User: The target is an arylamine N-acetyltransferase from Bacteroidota.

Target sequence: MKLPNYLHRIGYDQTPAVTEETLFALHKAHVLQVPFENLDVIAKIPIELDQERFYHKIVTNGRGGICYELNGAFKLLLDSIGIESFFISCNVYVPAMDFYGADFGHIALITKLGEEQYLVDVGFGDVFIEPLKLLYDSPQEQFGTFYRFSRLTGGEVLLEKSEDGVEYRKMFKFKAIPRQLQEFAALCEFHQHAPQAPFNKQAICTRPTPEGRVTLTPNTLIVSHGKDKQEHAIASEDTFNELLAQHFNIKLQPSF

Starting nanobody, numbered sequentially along the chain: EVQLVESGGGLVQAGGSLRLSCAASGFTFSKYAMYWYRQAPGKEREWVAAILSSGLTAYADSVKGRFTISRDNSKNTVYLQMNSLKPEDTAVYYCNVGVLTKSKDFKYYWGQGTQVTVSS

A model of the two together, with the target as the first chain:
């Protein structure tokens, strides 16, 4: 892991320090530059739970990844700067059936800066742009979106999101219990191989932009700007690869 | 026509054991991860354990070391062996699967549940 290379990968051109300002700028820079993508899963290339392999894929090879890879690599960045952090296990809310998914199905970070703690997540598909301070029952706004933490029983914390500050929807819950990366092995294998895993179905590459979001699948490019969406049909693998390079700076090996 | 039917619940003393079964039909059982959830009165439904088609398993912290999930693909059945039971394990236990529909969306299916009551 080489700190200057990671900073260059995400377009961070300042001297990093152990401060809230640095943490927030790094998080924002990472989510805007490094996409969520499942291209290795679709290509049947194994994802091994190794932070240096995540670094090499994301920084050296200019790729994105799934939640384990993204937050795993980002923890290396924070560690190299000296910002204290630990992995947490998150249970993603499934609205259609009003329940939460399994432990270890999603991974995030808690960071500590002085007396303050922050939720950090550069790997959730619908990701918040800047870290969220662990304050309870108090809305936090960023970029027109509102976030709120609620304490549940048993030491659980619920994260909710709102577009208007009034109606909130559940995102995921967690306990602030430090985890080792290897504890996620079964659920990482689930995401790679299980037929019911959403990201084992088709390629997706997505990232926020300053104006909204860009999302690419084999059949569709979606570009949003505020509430406006433009959808463009894609009819060929060549067009998909061109758009992947254009919007995400990712070039894959030709399939023969 | 996915169906999940749990059985094996009952009343047991603290420290005792129970084995739950979930008989599955209406999908290719051997291809899918299977889950156990539980719901205590007045509480939200919570995840307990998962077993992948590969046989890999995962457990909630509250049951780790005491519960064992297993599957028998020849019988289309998933099991939950519950040892060293505690009063806080009292809940309705549900079997769960997400199955890929023809529209390529997941639809989640639950059994009716089986009651487990652990007395002190």
């Amino acid at each position: 892991m080489k700190l200057p290379n990671y900073l260059h990968r995400i377009g961070y051109d300042q001297t990093p320090a152990v401060t809230e300002e640095t943490l927030f700028a790094l998080h924002k820079a990472h989510v805007l530059q490094v996409p969520f993508e499942n291209l290795d899963v679709i290509a049947k290339i194994p994802i091994e739970l190794d932070q240096e392999r995540f670094y090499h894929k994301i920084v050296t090879n200019g790729r994105g990844g799934i939640c384990y890879e993204l937050n795993g690599a980002f923890k290396l960045l924070l560690d190299s700067i000296g910002i204290e952090s630990f992995f947490i296990s998150c249970n993603v809310y499934v609205p259609a059936m009003d329940f939460y998914g399994a432990d270890f199905g999603h991974i995030a970070l808690i960071t500590k800066l002085g007396e303050e703690q922050y939720l950090v997540d550069v790997g959730f598909g619908d990701v918040f742009i800047e870290p969220l301070k662990l304050l309870y029952d108090s809305p936090q706004e960023q970029f027109g979106t509102f976030y709120r933490f609620s304490r549940l029983t048993g030491g659980e914390v619920l994260l909710e999101k709102s577009e208007d500050g009034v109606e909130y929807r559940k995102m995921f819950k967690f306990k602030a219990i430090p985890r080792q990366l290897q504890e996620f092995a079964a659920l990482c294998e689930f995401h790679q191989h299980a037929p019911q895993a959403p990201f084992n179905k088709q390629a997706i590459c997505t990232r926020p932009t300053p104006e909204g979001r860009v999302t690419l699948t084999p059949n569709t490019l979606i570009v949003s700007h505020g509430k406006d969406k433009q959808e463009h049909a894609i009819a060929s693998e060549d067009t998909f690869n061109e758009l992947l390079a254009q919007h995400f700076n990712i070039k894959l090996q030709p399939s023969f | 026509e996915v169906q999940l039917v749990e059985s094996g619940g009952g009343l047991v003393q603290a420290g005792g054991s129970l084995r739950l079964s979930c008989a599955a039909s209406g999908f290719t059982f051997s291809k899918y991860a299977m889950y156990w959830y539980r719901q205590a009165p007045g509480k939200e439904r919570e995840w307990v354990a998962a077993i992948l088609s590969s046989g890999l398993t995962a457990y909630a912290d509250s049951v780790k070391g005491r519960f064992t999930i297993s599957r028998d693909n020849s019988k289309n059945t998933v099991y939950l062996q519950m040892n060293s039971l505690k009063p806080e394990d009292t809940a309705v236990y549900y079997c769960n699967v997400g199955v890929l529909t023809k529209s390529k969306d997941f639809k989640y299916y639950w059994g009716q549940g089986t009651q487990v009551t652990v007395s002190s």

Expert: None of these binders has been made or tested; all structures and outcomes are predictions.

User: What does Y32H+Y108I do? The binder's Y32, in CDR1, rests on target P195 and Q196, and its Y108, in CDR3, on V94, M97 and F99.

Expert: This design is a poorer predicted binder, so the start remains the current lead. H32 loses target Q196 and I108 loses V94. Both smaller side chains probably cover less surface, but their effects cannot be separated here.

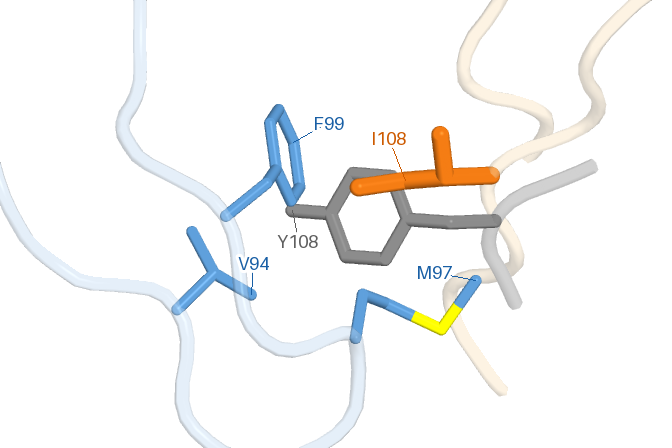
Y108I beside target V94, M97 and F99, with the old side chain gray, the new one orange and target residues blue. In every panel, a dashed line is a polar contact in that particular model; only those that persist from model to model count as bonds in the text.

User: And L52F? This CDR2 leucine lies against E189 and F190 on a target helix.

Expert: Predicted binding is reduced. F52 keeps target F190 and reaches A186 and L187, but leaves E189. The rigid ring may fit the helix less well than leucine.

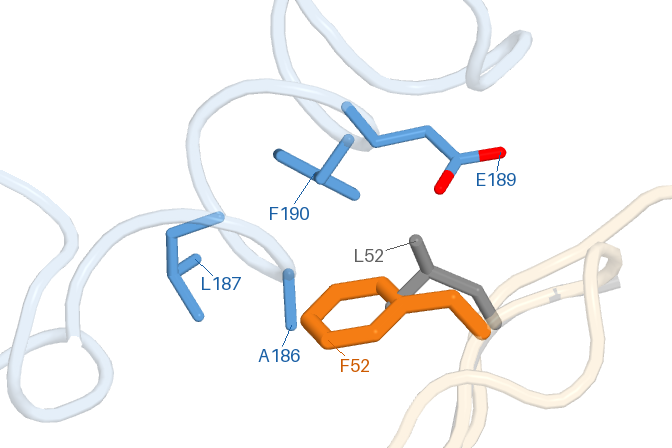
L52F with target A186, L187, E189 and F190.

User: What about Y32S+G98Y? Y32 meets target P195 and Q196, while G98 in CDR3 only grazes Q196.

Expert: It scores far below the current lead. No reliable binding arrangement emerges, so contacts cannot explain the drop. Lost packing at 32 and crowding at 98 are both plausible.

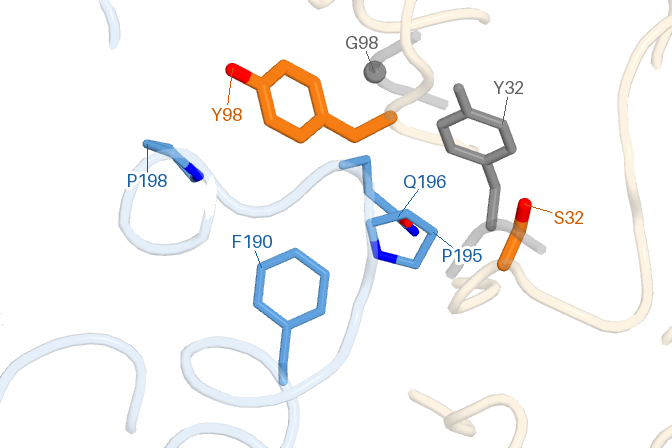
Y32S+G98Y with target F190, P195, Q196 and P198.

User: How does L52Y fare, replacing the leucine against target E189 and F190?

Expert: It is predicted to bind much more weakly, and its placement is uncertain. I suspect a bulky ring with a hydroxyl is hard to accommodate against this helix.

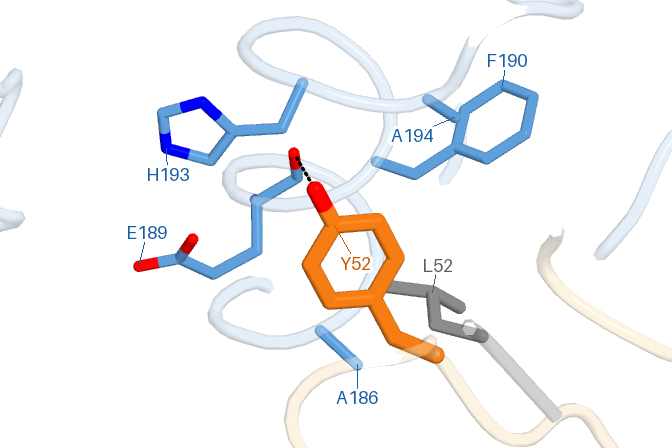
L52Y with target A186, E189, F190, H193 and A194.

User: A33 in CDR1 touches target F190 and hydrogen-bonds through its backbone to Q196. What happens with A33F?

Expert: Predicted binding is greatly reduced, with no dependable model of the complex. The backbone sits close to the target here, probably leaving too little room for a ring.

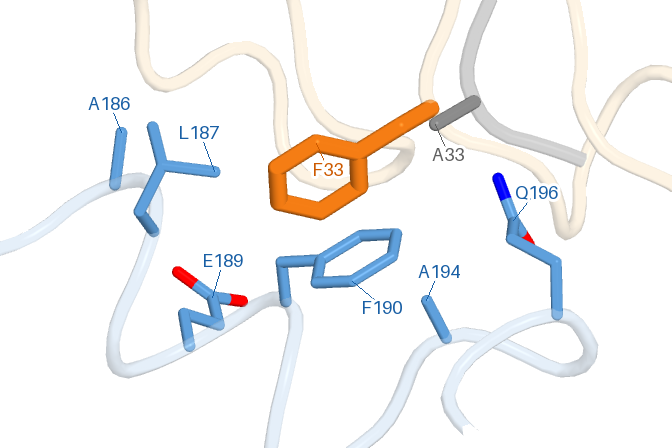
A33F with target A186, L187, E189, F190, A194 and Q196.

User: What about L56I+S103G? L56 in CDR2 contacts target A186 and E189; S103 in CDR3 has no lasting contact.

Expert: This is a better predicted binder and becomes the current lead. I56 touches the same residues and G103 still has no steady partner, so contacts do not explain the gain. Either isoleucine's branching or glycine's backbone freedom could contribute.

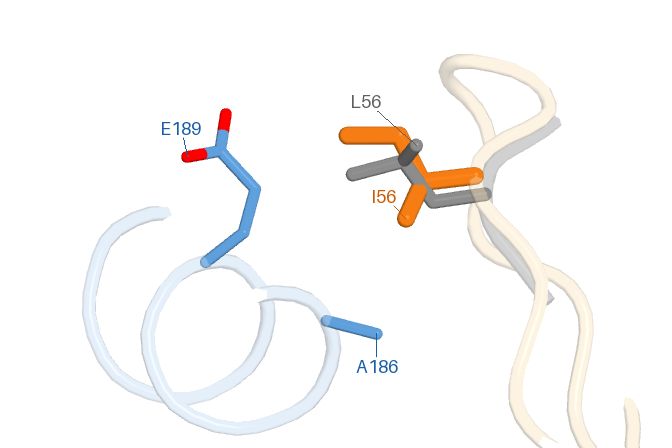
L56I with target A186 and E189.

User: And Y32H alone? In the current lead, Y32 leans on target P195.

Expert: The replacement is predicted to be harmful. H32 makes no consistent contact, suggesting that tyrosine's larger ring lies better against the proline.

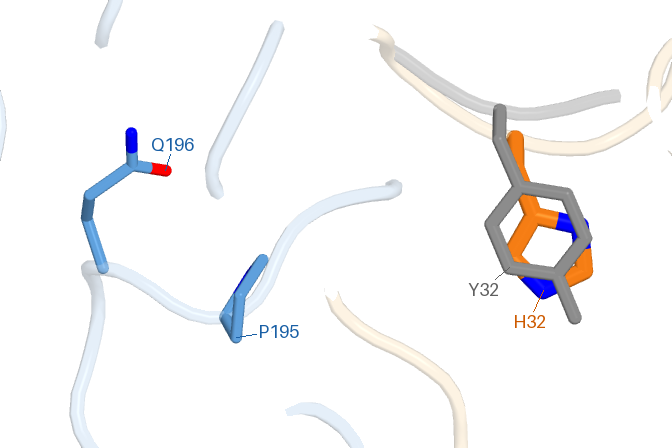
Y32H with target P195 and Q196.

User: What does Y108F do to the tyrosine covering target V94, M97 and F99?

Expert: The design scores below the current lead. F108 meets the same hydrophobic residues, so the contacts offer no explanation. The hydroxyl seems to matter, perhaps through solvation or support of the binder's own loop.

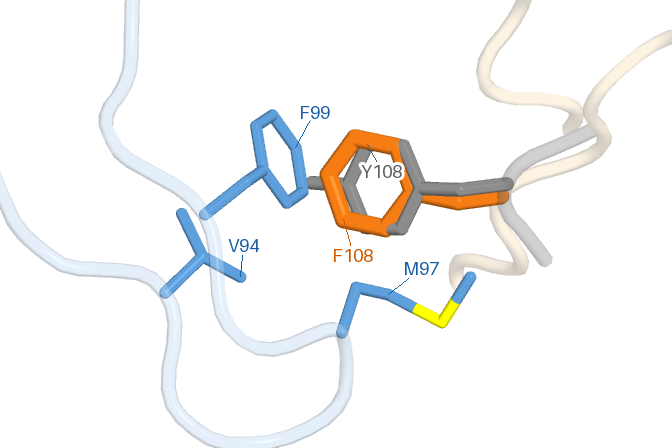
Y108F with target V94, M97 and F99.

User: What about L52Y in the current lead, where L52 still meets target E189 and F190?

Expert: Again it is a far poorer predicted binder that cannot be placed reliably. The replacements at 56 and 103 apparently do not make room for tyrosine.

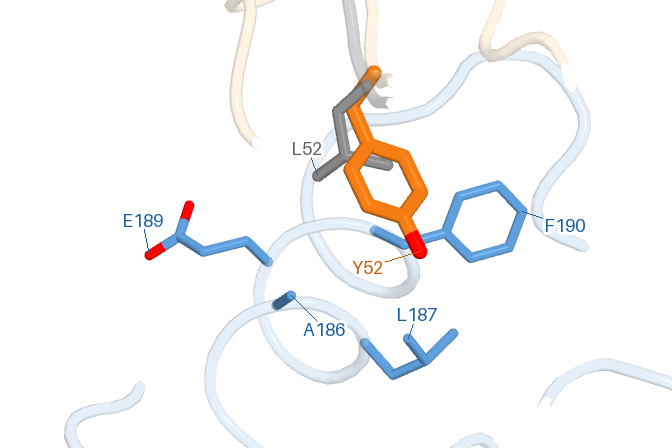
L52Y with target A186, L187, E189 and F190.

User: And L52N, at that same contact with target E189 and F190?

Expert: Predicted binding falls sharply. N52 retains only target F190. Asparagine is about leucine's size, so the likely cost is burying a polar amide without a hydrogen-bond partner.

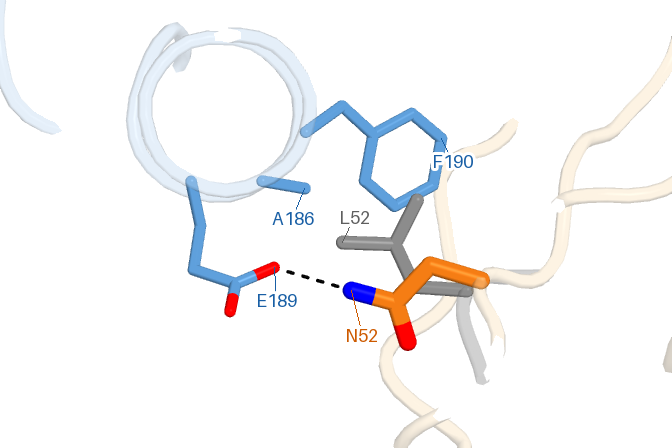
L52N with target A186, E189 and F190.

User: How about L52G, for the same leucine on target E189 and F190?

Expert: Predicted binding is improved, making this the current lead. G52 has no stable contact, but others appear: binder K31 meets target P195, binder Y35 meets A102, and binder S54 hydrogen-bonds to E189. Removing the side chain may let the nanobody settle differently without burying a polar group.

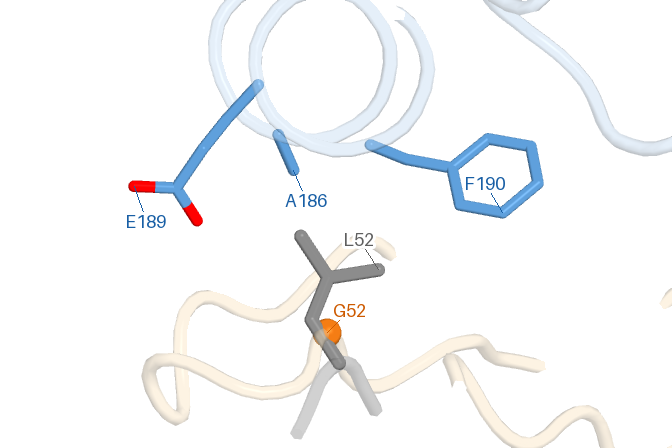
L52G with target A186, E189 and F190.

User: What does S54R+L100F do? S54 in CDR2 hydrogen-bonds to target E189, and L100 in CDR3 touches target K201.

Expert: Predicted binding is essentially unchanged, so neither replacement is kept. R54 forms a salt bridge with target E189 and both touches and hydrogen-bonds to H193, while F100 adds target P195 and Q196. However, binder K31 loses target P195 and binder I56 loses A185, which may offset the gains.

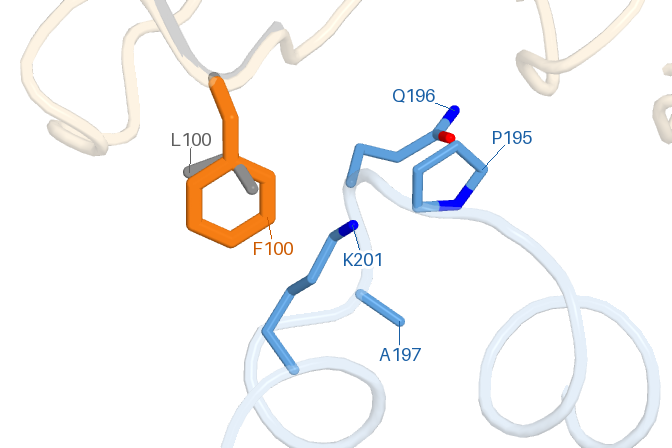
L100F with target P195, Q196, A197 and K201.

User: And F106L? This CDR3 phenylalanine rests on target Q196.

Expert: It is predicted to bind more tightly and becomes the current lead. L106 still meets Q196, while binder K31, I56 and L100 lose target P195, A185 and K201, respectively. Those changes do not explain the gain; leucine may simply fit more easily.

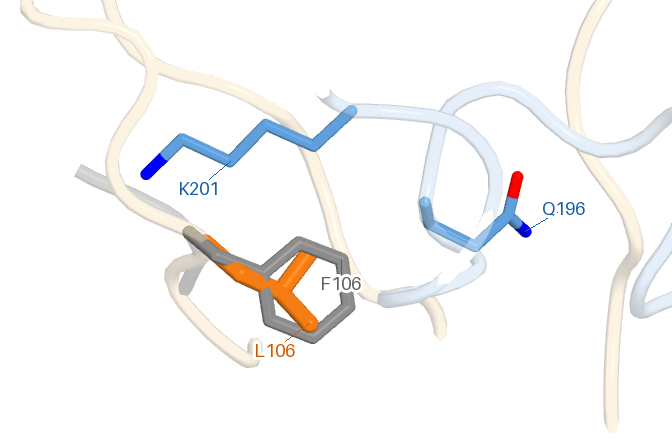
F106L with target Q196 and K201.

User: A58 in CDR2 just brushes target A186 and L187. What about A58L?

Expert: It scores far below the current lead. L58 now presses against both residues, and binder W110 gains target M97. The added bulk may shift the binder into a less favorable position despite the extra contact.

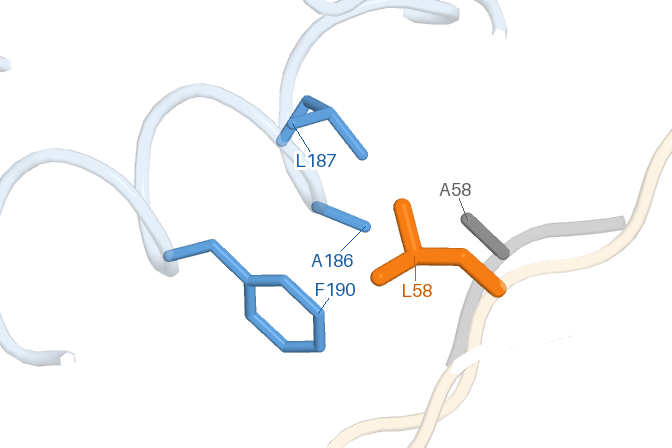
A58L with target A186, L187 and F190.

User: What happens with G52L+L100V? G52 now skims target F190, and L100 lies on target P195.

Expert: The pair is predicted to be helpful and is carried forward. L52 regains target E189 and F190, V100 meets Q196, and binder Y35, A50 and I56 lose their contact with F190. Leucine may suit 52 now that CDR3 differs, or V100 may supply the gain; neither is isolated.

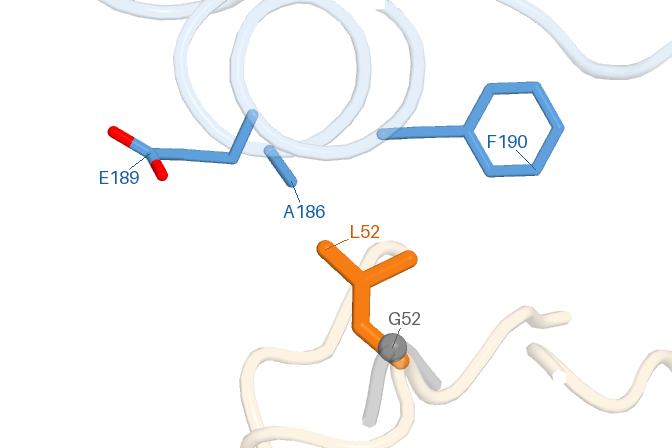
G52L with target A186, E189 and F190.

User: And A33Q? A33 still has its contact with target F190 and its backbone hydrogen bond to Q196.

Expert: This is a much poorer predicted binder. Q33 keeps both interactions and binder L52 gains target A186, so the contacts do not reveal why. Together with A33F, it suggests that space here is tight.

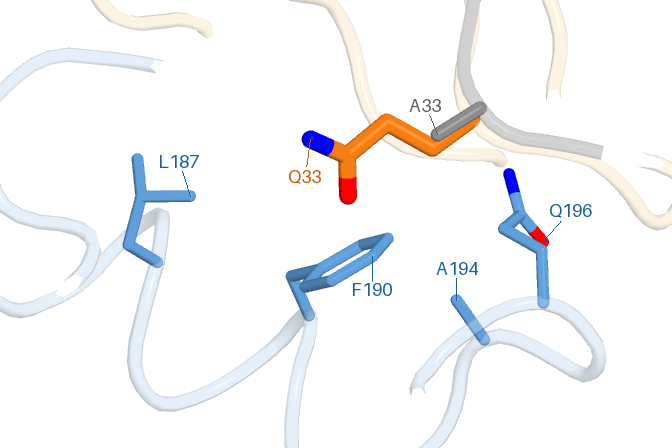
A33Q with target L187, F190, A194 and Q196.

User: What about Y32D+G98A? Y32 covers target P195 and Q196, and G98 lightly touches Q196.

Expert: Predicted binding is greatly reduced. D32 hardly reaches target P195, while A98 sits against Q196. Losing the ring is a likely cost, given Y32H, but the new charge or the methyl at 98 could also contribute.

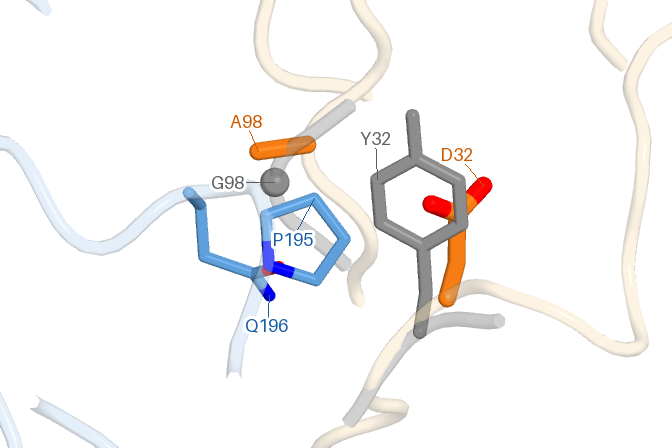
Y32D+G98A with target P195 and Q196.

User: Which design is best overall?

Expert: The one carrying L56I+L100V+S103G+F106L, a far better predicted binder than the start, with a confidently modelled interface.

Final sequence: EVQLVESGGGLVQAGGSLRLSCAASGFTFSKYAMYWYRQAPGKEREWVAAILSSGITAYADSVKGRFTISRDNSKNTVYLQMNSLKPEDTAVYYCNVGVVTKGKDLKYYWGQGTQVTVSS

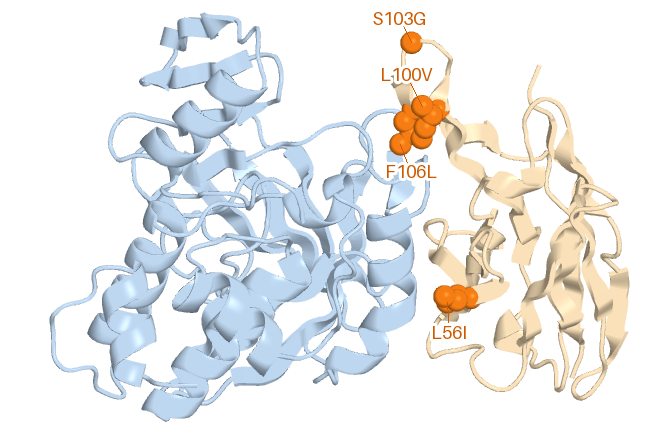
The final complex, with the target pale blue, the binder pale orange and side chains that differ from the start as orange spheres.

User: What does this target want from a binder?

Expert: The predictions favor aromatic side chains on the target's exposed loop and strand patches. Binder Y32 covers target P195 and Q196, and binder Y108 covers V94, M97 and F99, where even phenylalanine does less well. The framework also contributes, though these positions are never varied: Y37 and W110 rest on target F99, Y37 hydrogen-bonds to the backbone of target Y100, W47 meets target A102 and D103, and D61 forms a salt bridge with target R179.

Along the target helix from A186 to F190, they favor compact, nonpolar binder residues: A33, L52, I56 and A58, with glycine also workable at 52. Around target Q196, they favor the A33 backbone hydrogen bond and leucine over phenylalanine at 106. I56, V100 and G103 are supported only as members of paired replacements.

The predictions argue against enlarging A33 or A58, putting a ring or asparagine at 52, and giving up either tyrosine at 32 or 108. Enlarging G98 is suspect, although it is only seen alongside changes at 32. Added contacts alone do not mean better predicted binding here.